Student: The target is a WG repeat-containing protein from Flavobacterium, or possibly one domain of it.

Target sequence: MDFNFQPSVPRDFNKQPALISGEESLQFSNYEYLVIKDEVFEIRFRYLGGPFKEVIVTENLLAVGYQDNFYLYDRIDENALLVLPLKGYFGSLHFHEERFYVCDMESLYCIEKSGKVLWQSNSFAVDGVIIESFTPERIMVQAELDPPGGWKDFILNKKTGEILKI

Starting 72-residue minibinder: SEEKLEKFYDKLEEIMKEFGVELKERPGISQVMKRKSSLKNWLESNGVDLTDEKIKELFNKLKKALEEYESQ

In silico complex, binder last:
Amino acid sequence: MDFNFQPSVPRDFNKQPALISGEESLQFSNYEYLVIKDEVFEIRFRYLGGPFKEVIVTENLLAVGYQDNFYLYDRIDENALLVLPLKGYFGSLHFHEERFYVCDMESLYCIEKSGKVLWQSNSFAVDGVIIESFTPERIMVQAELDPPGGWKDFILNKKTGEILKI
Amino acid sequence: SEEKLEKFYDKLEEIMKEFGVELKERPGISQVMKRKSSLKNWLESNGVDLTDEKIKELFNKLKKALEEYESQ
Repeated sequence: MDFNFQPSVPRDFNKQPALISGEESLQFSNYEYLVIKDEVFEIRFRYLGGPFKEVIVTENLLAVGYQDNFYLYDRIDENALLVLPLKGYFGSLHFHEERFYVCDMESLYCIEKSGKVLWQSNSFAVDGVIIESFTPERIMVQAELDPPGGWKDFILNKKTGEILKI
Repeated sequence: SEEKLEKFYDKLEEIMKEFGVELKERPGISQVMKRKSSLKNWLESNGVDLTDEKIKELFNKLKKALEEYESQ
């Protein structure tokens, strides 16, 4: 997926960028624009989070991990389905079996395409969660417990987010 | 130890510099040594444009450096 974050609206873009960070974010002084093909989206944010950013576009949905938030936006209905504050920083974004999985500094979220947060795991990482793989019933993850390093294997219940094995 | 950690970051900086990348301490920096997609994401966020071949090469060097550090 080709996308670009930039400080200003493209000169040849004659529409108002779609605000994906929610109306409450209009009060924030930091902003950037996300450009995907001929569409432009505005993200306003309070704090600089981490170095990672990811974008997934599937059907009508735009899913964005940026700084310390996750955003889910419906491009057809022009509606912010979810503006989710994350712990520490946005780490990674996955789309698996029609659900989004979001990792932050300490934990993992499972989010429906509707924007409903199905579950958030307990905090179990110090500085990062990485999804290694999915099985029919489980999520195989690694969590950094002693930065830099100290990565340990964890297994989560895919339906509930419960940590099954340390 | 404090000295081991400083040497580790010096090695990371040296490796990154080989690929034209300035290392700055950041939350989650060790993720780029565990997952190549995290490294690619991180490089893009820092305005670094490397070929997929170079990203793989950098990742392998970073991964090895972390493994050596953790083995001490």

What is the site like?

Tutor: The target's strands supply Glu54, Asp127, Ile130, Gln142, Glu144 and Trp151, and its loops add Pro51, Phe52, Lys53, Tyr89 and Pro147 to Gly149. All structures and binding changes here are computed, and none is confirmed by measurement.

Student: Does the binder edit pair Phe8Leu/Lys34Arg help or hurt?

Tutor: It is predicted to hurt. Phe8 in helix 1 rests on the target's Pro148, and Lys34 in helix 2 on its Trp151. The variant has no reliable docked position, and neither edit can be singled out.

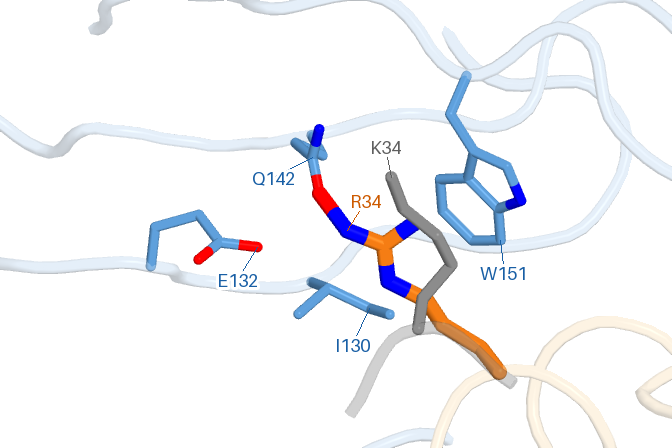
Lys34Arg near the target's Gln142 and Trp151, with the old side chain gray, the new one orange and target residues blue. The close-ups each come from a single predicted structure, whose polar contacts are dashed; the text counts only contacts that most of the models share.

Student: Does Lys34Thr improve on the running best?

Tutor: No, predicted binding declines. The placement is again uncertain, but short, branched threonine may be unable to lie along the target's Trp151 as lysine does.

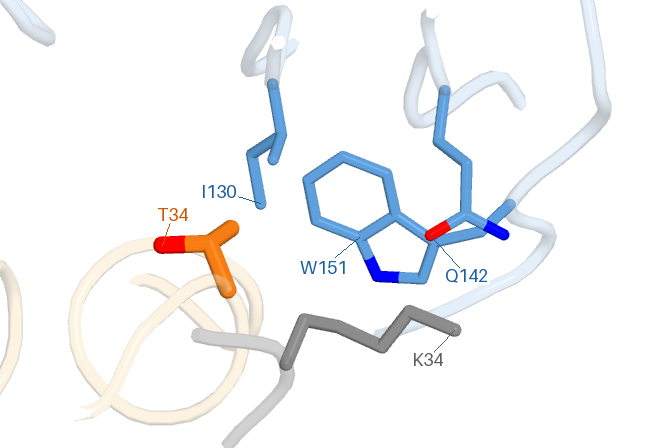
Lys34Thr, laid onto the earlier pose, near the target's Ile130, Gln142 and Trp151.

Student: Would Arg35Asn bind less well?

Tutor: Yes, less well in the prediction. This loop arginine lies against the target's Ile130. With no dependable pose, I can only infer that asparagine is too short to cover that hydrophobic side chain.

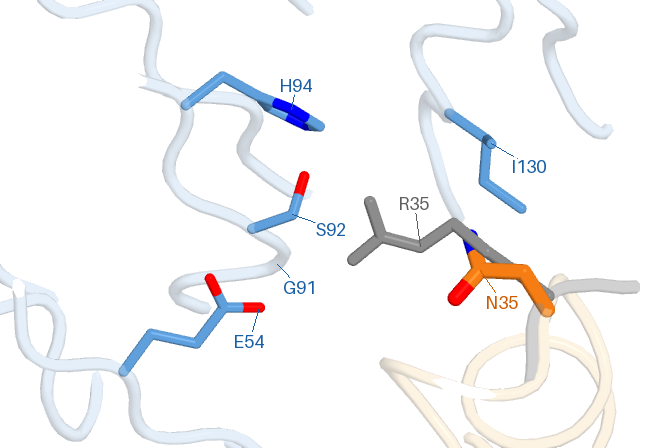
Arg35Asn, laid onto the earlier pose, near the target's Glu54 and Ile130.

Student: Is Pro27Gly/Lys34His better, worse or the same?

Tutor: Better, as modelled, so it becomes the running best. Loop residue 27 gives up packing on the target's Tyr89 and only grazes the surface. His34 keeps the contact with Trp151 and adds packing and a hydrogen bond with the target's Gln142. The binder's Glu25 and Ile29 also gain contacts, while Asn41 and Glu70 lose hydrogen bonds. Either edit could be responsible.

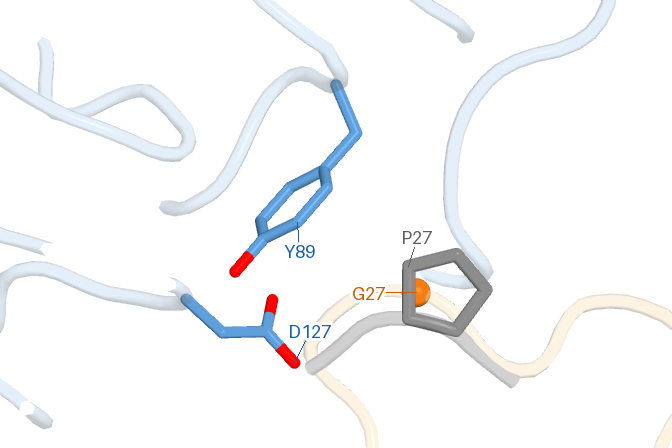
Pro27Gly near the target's Tyr89 and Asp127.

Student: Does Arg35Tyr help or hurt?

Tutor: Neither, by prediction. In the running best, Arg35 covers the target's Ile130 and forms a salt bridge with its Glu132. Tyrosine still covers Ile130 and hydrogen-bonds to Glu132 and Gln142. Reach seems to matter more than charge. Arginine stays.

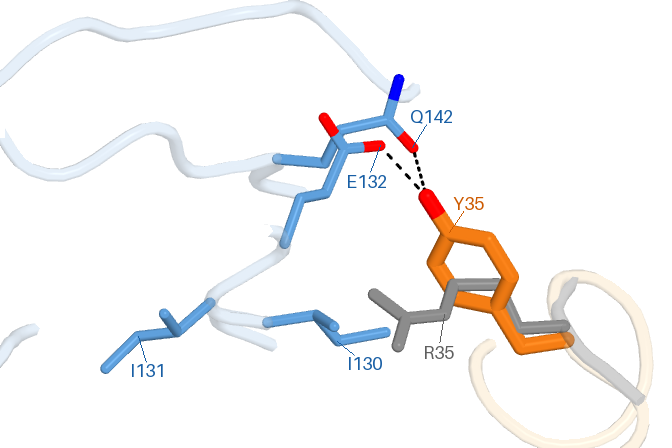
Arg35Tyr with the target's Ile130, Glu132 and Gln142.

Student: Is binding improved by Gly27Asp?

Tutor: No, computed binding is on a par. Aspartate restores packing on the target's Tyr89, which glycine only brushes, but that contact appears to add little. Glycine stays.

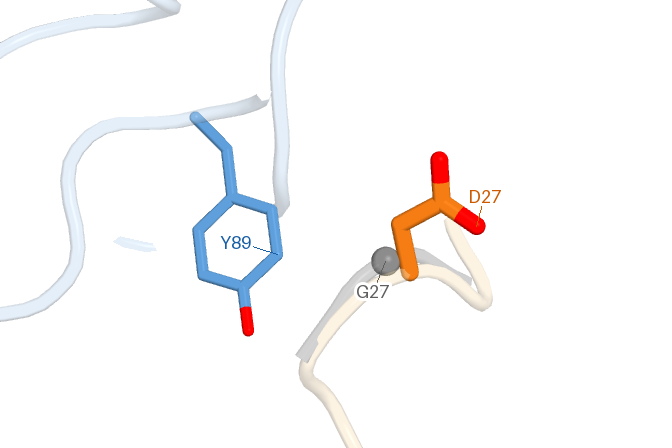
Gly27Asp beside the target's Tyr89.

Student: Would Trp42Phe bind less well than the running best?

Tutor: No, it is expected to bind better, and it carries forward. Both rings sit in helix 3 against the target's Pro51 and Phe52. Phenylalanine loses tryptophan's hydrogen bond to the Pro51 backbone, while the binder's Glu25 gains one to the target's Gln67. The smaller ring may fit more easily, though the contacts don't settle this.

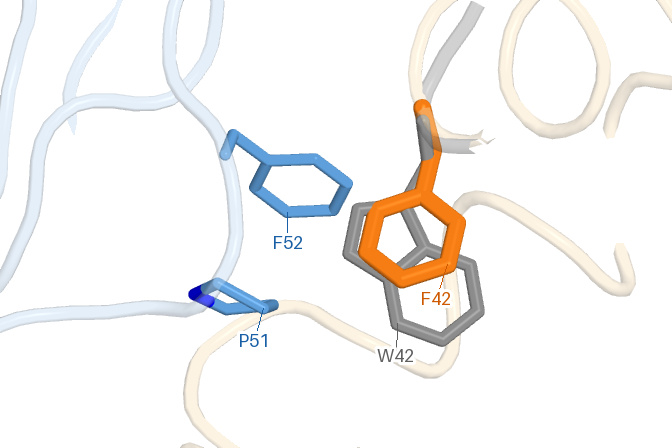
Trp42Phe against the target's Pro51 and Phe52.

Student: Is Ser45Ile better, worse or the same?

Tutor: Worse, the prediction says. Ser45 in helix 3 hydrogen-bonds to the backbone of the target's Lys53. Isoleucine still touches Lys53 but has no hydroxyl to make that bond, a likely reason for the decline. The bond from the binder's Glu25 to Gln67 also goes.

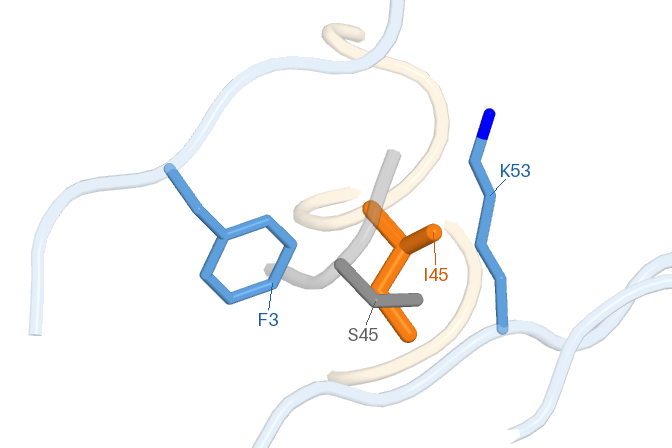
Ser45Ile beside the target's Lys53.

Student: Does Glu25Gln help or hurt?

Tutor: Neither, as computed. This loop residue keeps its contacts with the target's Gly50, Pro51 and Gln67, leaves Gly49, and adds a hydrogen bond to the Gly50 backbone. The charge seems dispensable, but glutamate stays.

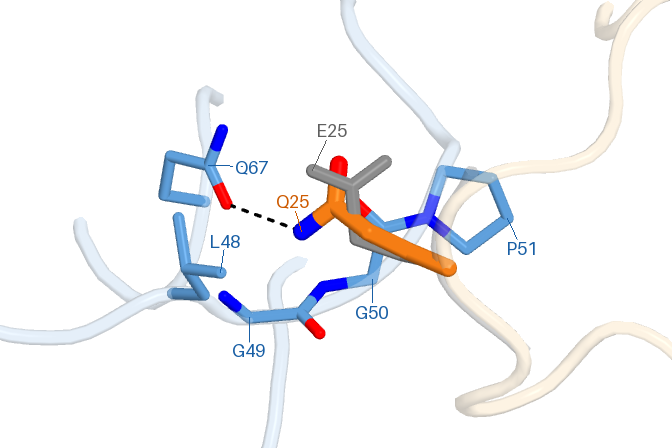
Glu25Gln near the target's Gly50, Pro51 and Gln67.

Student: Does Glu70Lys improve binding?

Tutor: Yes, predicted binding improves, making this the running best. Glu70 in helix 4 hardly reaches the target's Pro148, whereas lysine hydrogen-bonds to the backbone of its Gly149. An amine can donate to a backbone carbonyl and a carboxylate cannot, which may explain the gain. The binder's Ser30 also settles against Glu144 and Trp151, while Glu25 loses contacts.

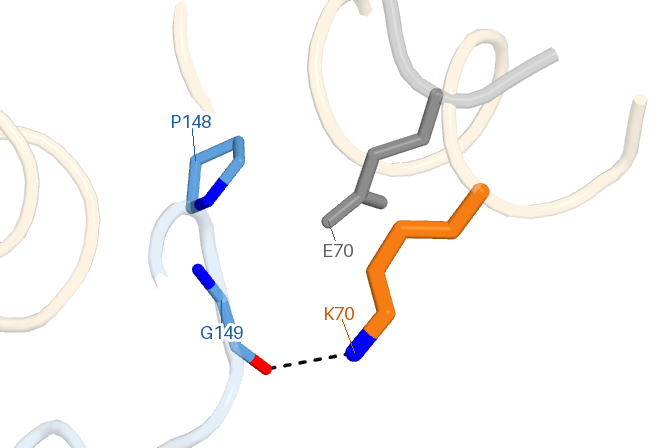
Glu70Lys beside the target's Pro148 and Gly149.

Student: Would Asn41Arg bind less well?

Tutor: No, about as well in the model. Both residues lean from helix 3 onto the target's Phe52. Arginine turns a hydrogen bond with Glu54 into a salt bridge and reaches the Gly91 backbone. However, the binder's Ser30 loses its packing on Trp151 and Gln31 its bond to Tyr89, perhaps cancelling the benefit. Asparagine stays.

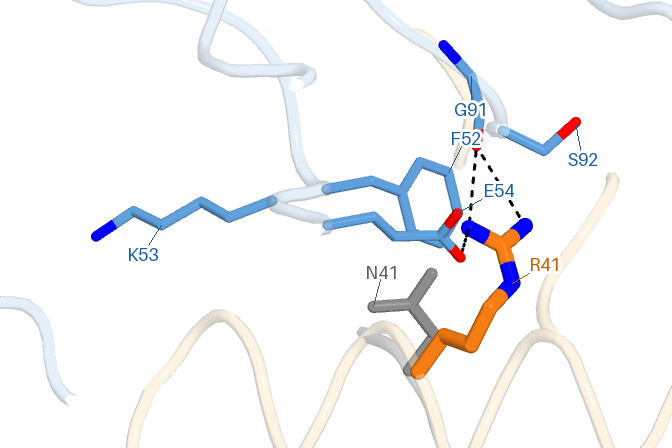
Asn41Arg near the target's Phe52, Glu54 and Gly91.

Student: Is Gln31Met better, worse or the same?

Tutor: The same, by prediction. Gln31 in helix 2 nestles among the target's Phe52, Ile130 and Trp151 and hydrogen-bonds to its Tyr89. Methionine keeps the packing without the bond, suggesting that filling this space matters more. Glutamine stays.

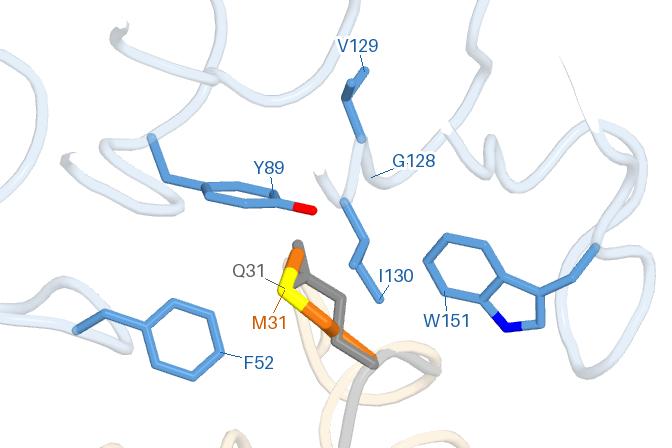
Gln31Met among the target's Phe52, Tyr89, Ile130 and Trp151.

Student: Does Ser30Lys help or hurt?

Tutor: It is predicted to hurt a great deal. Ser30 in helix 2 hydrogen-bonds to the target's Glu144 and fits against its Trp151. Lysine forms salt bridges with Asp127 and Glu144 but leaves Trp151. The binder's Gly28 also loses its backbone hydrogen bond to Asp127, and Leu5 and Asn41 lose packing. The long side chain probably pushes the binder out of position despite the matching charges.

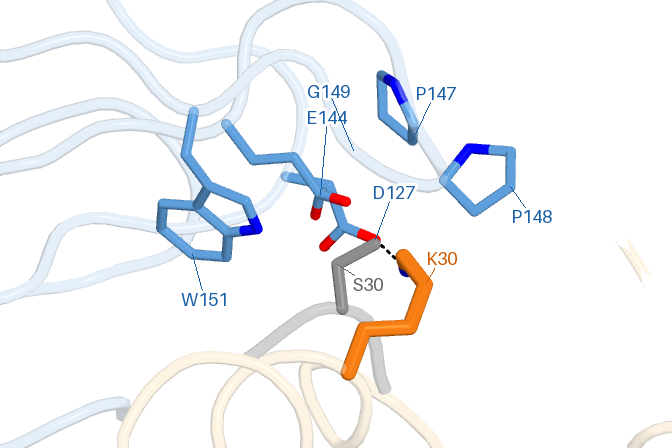
Ser30Lys near the target's Asp127, Glu144 and Trp151.

Student: Does His34Lys/Phe42Trp improve on the running best?

Tutor: No, modelled binding is on a par, so His34 and Phe42 stay. Like histidine, Lys34 hydrogen-bonds to the target's Gln142 and lies on Trp151, and it also touches Ile130. Trp42 covers Pro51 and Phe52 as phenylalanine does. Both are the starting residues, so the earlier edits at these positions look less essential in this background, though the two reversions could offset each other.

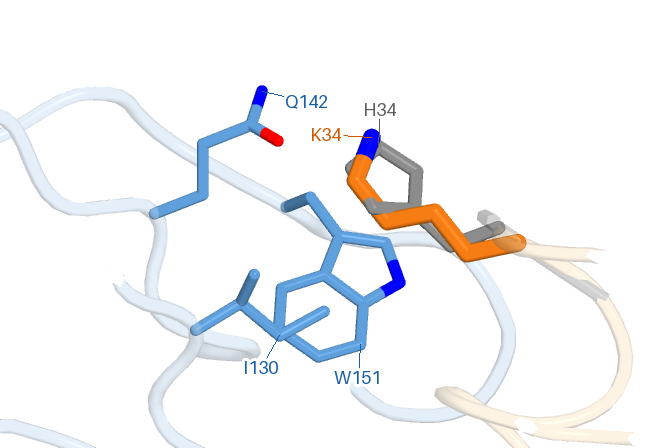
His34Lys with the target's Ile130, Gln142 and Trp151.

Student: Would Gln31Asn bind less well?

Tutor: No, it is expected to bind about as well. Asparagine still contacts the target's Phe52, Ile130 and Trp151. Its side chain makes no bond to Tyr89, but the binder's Gly28 backbone does, and Ser30 gains bonds to Gly149 and Trp151. These may compensate. Glutamine stays.

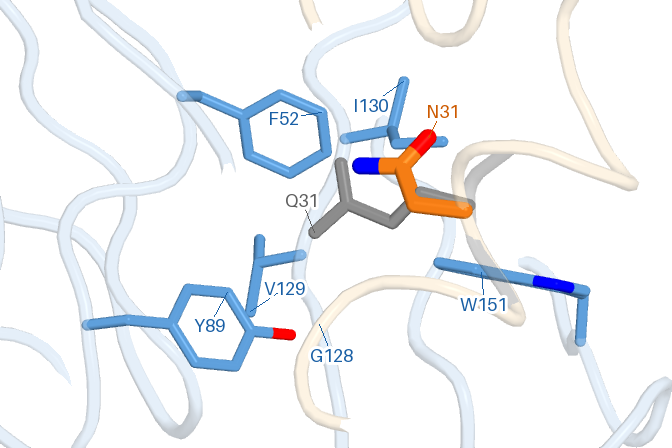
Gln31Asn among the target's Phe52, Tyr89, Ile130 and Trp151.

Student: Is Ser30Leu better, worse or the same?

Tutor: Worse, as predicted. Leucine gives up serine's contacts with the target's Glu144 and Trp151 and lies on Pro147 and Pro148 instead. The binder's Gly28 again loses its bond to Asp127, and Gln31 loses its bond to Tyr89. As with lysine, bulk seems to disturb the neighbouring contacts.

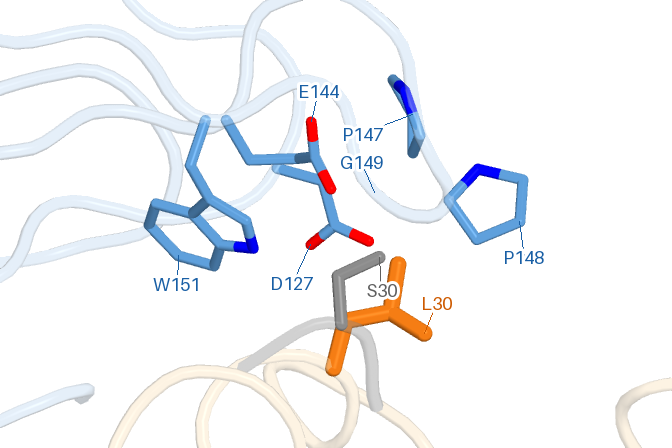
Ser30Leu near the target's Glu144, Pro147, Pro148 and Trp151.

Student: Which design is best overall?

Tutor: The one carrying Pro27Gly/Lys34His/Trp42Phe/Glu70Lys. It is predicted to bind far better than the start, with a confidently modelled interface.

Final sequence: SEEKLEKFYDKLEEIMKEFGVELKERGGISQVMHRKSSLKNFLESNGVDLTDEKIKELFNKLKKALEEYKSQ

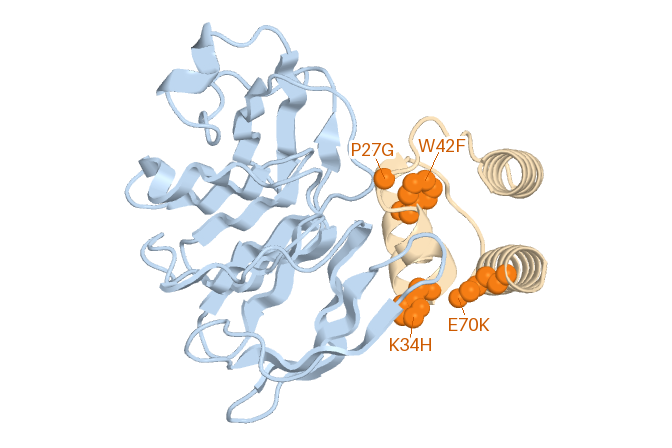
The whole final complex, with the target pale blue, the binder pale orange and side chains that differ from the start as orange spheres.

Student: What does this target want from a binder?

Tutor: The predictions favor a small polar residue at binder position 30, bonding to the target's Glu144, with the Gly28 backbone close enough to bond to Asp127. Position 31 should fill the space among Phe52, Ile130 and Trp151, which glutamine, methionine and asparagine all do. Histidine or lysine at 34 reaches Trp151 and Gln142, and arginine or tyrosine at 35 covers Ile130.

They also favor an aromatic ring at binder position 42 on the target's Pro51 and Phe52, serine at 45 for the Lys53 backbone, and lysine at 70 for the Gly149 backbone. The binder's Leu5, Phe8, Leu66 and Tyr69 surround Pro148, though none is varied alone. Positions 25, 27 and 41 tolerate some change.

The things to avoid are bulk at 30, short side chains such as threonine at 34 or asparagine at 35, and replacing the hydroxyl at 45 with a hydrophobic group. Extra salt bridges bring no predicted gain in the variants where neighbouring contacts are lost.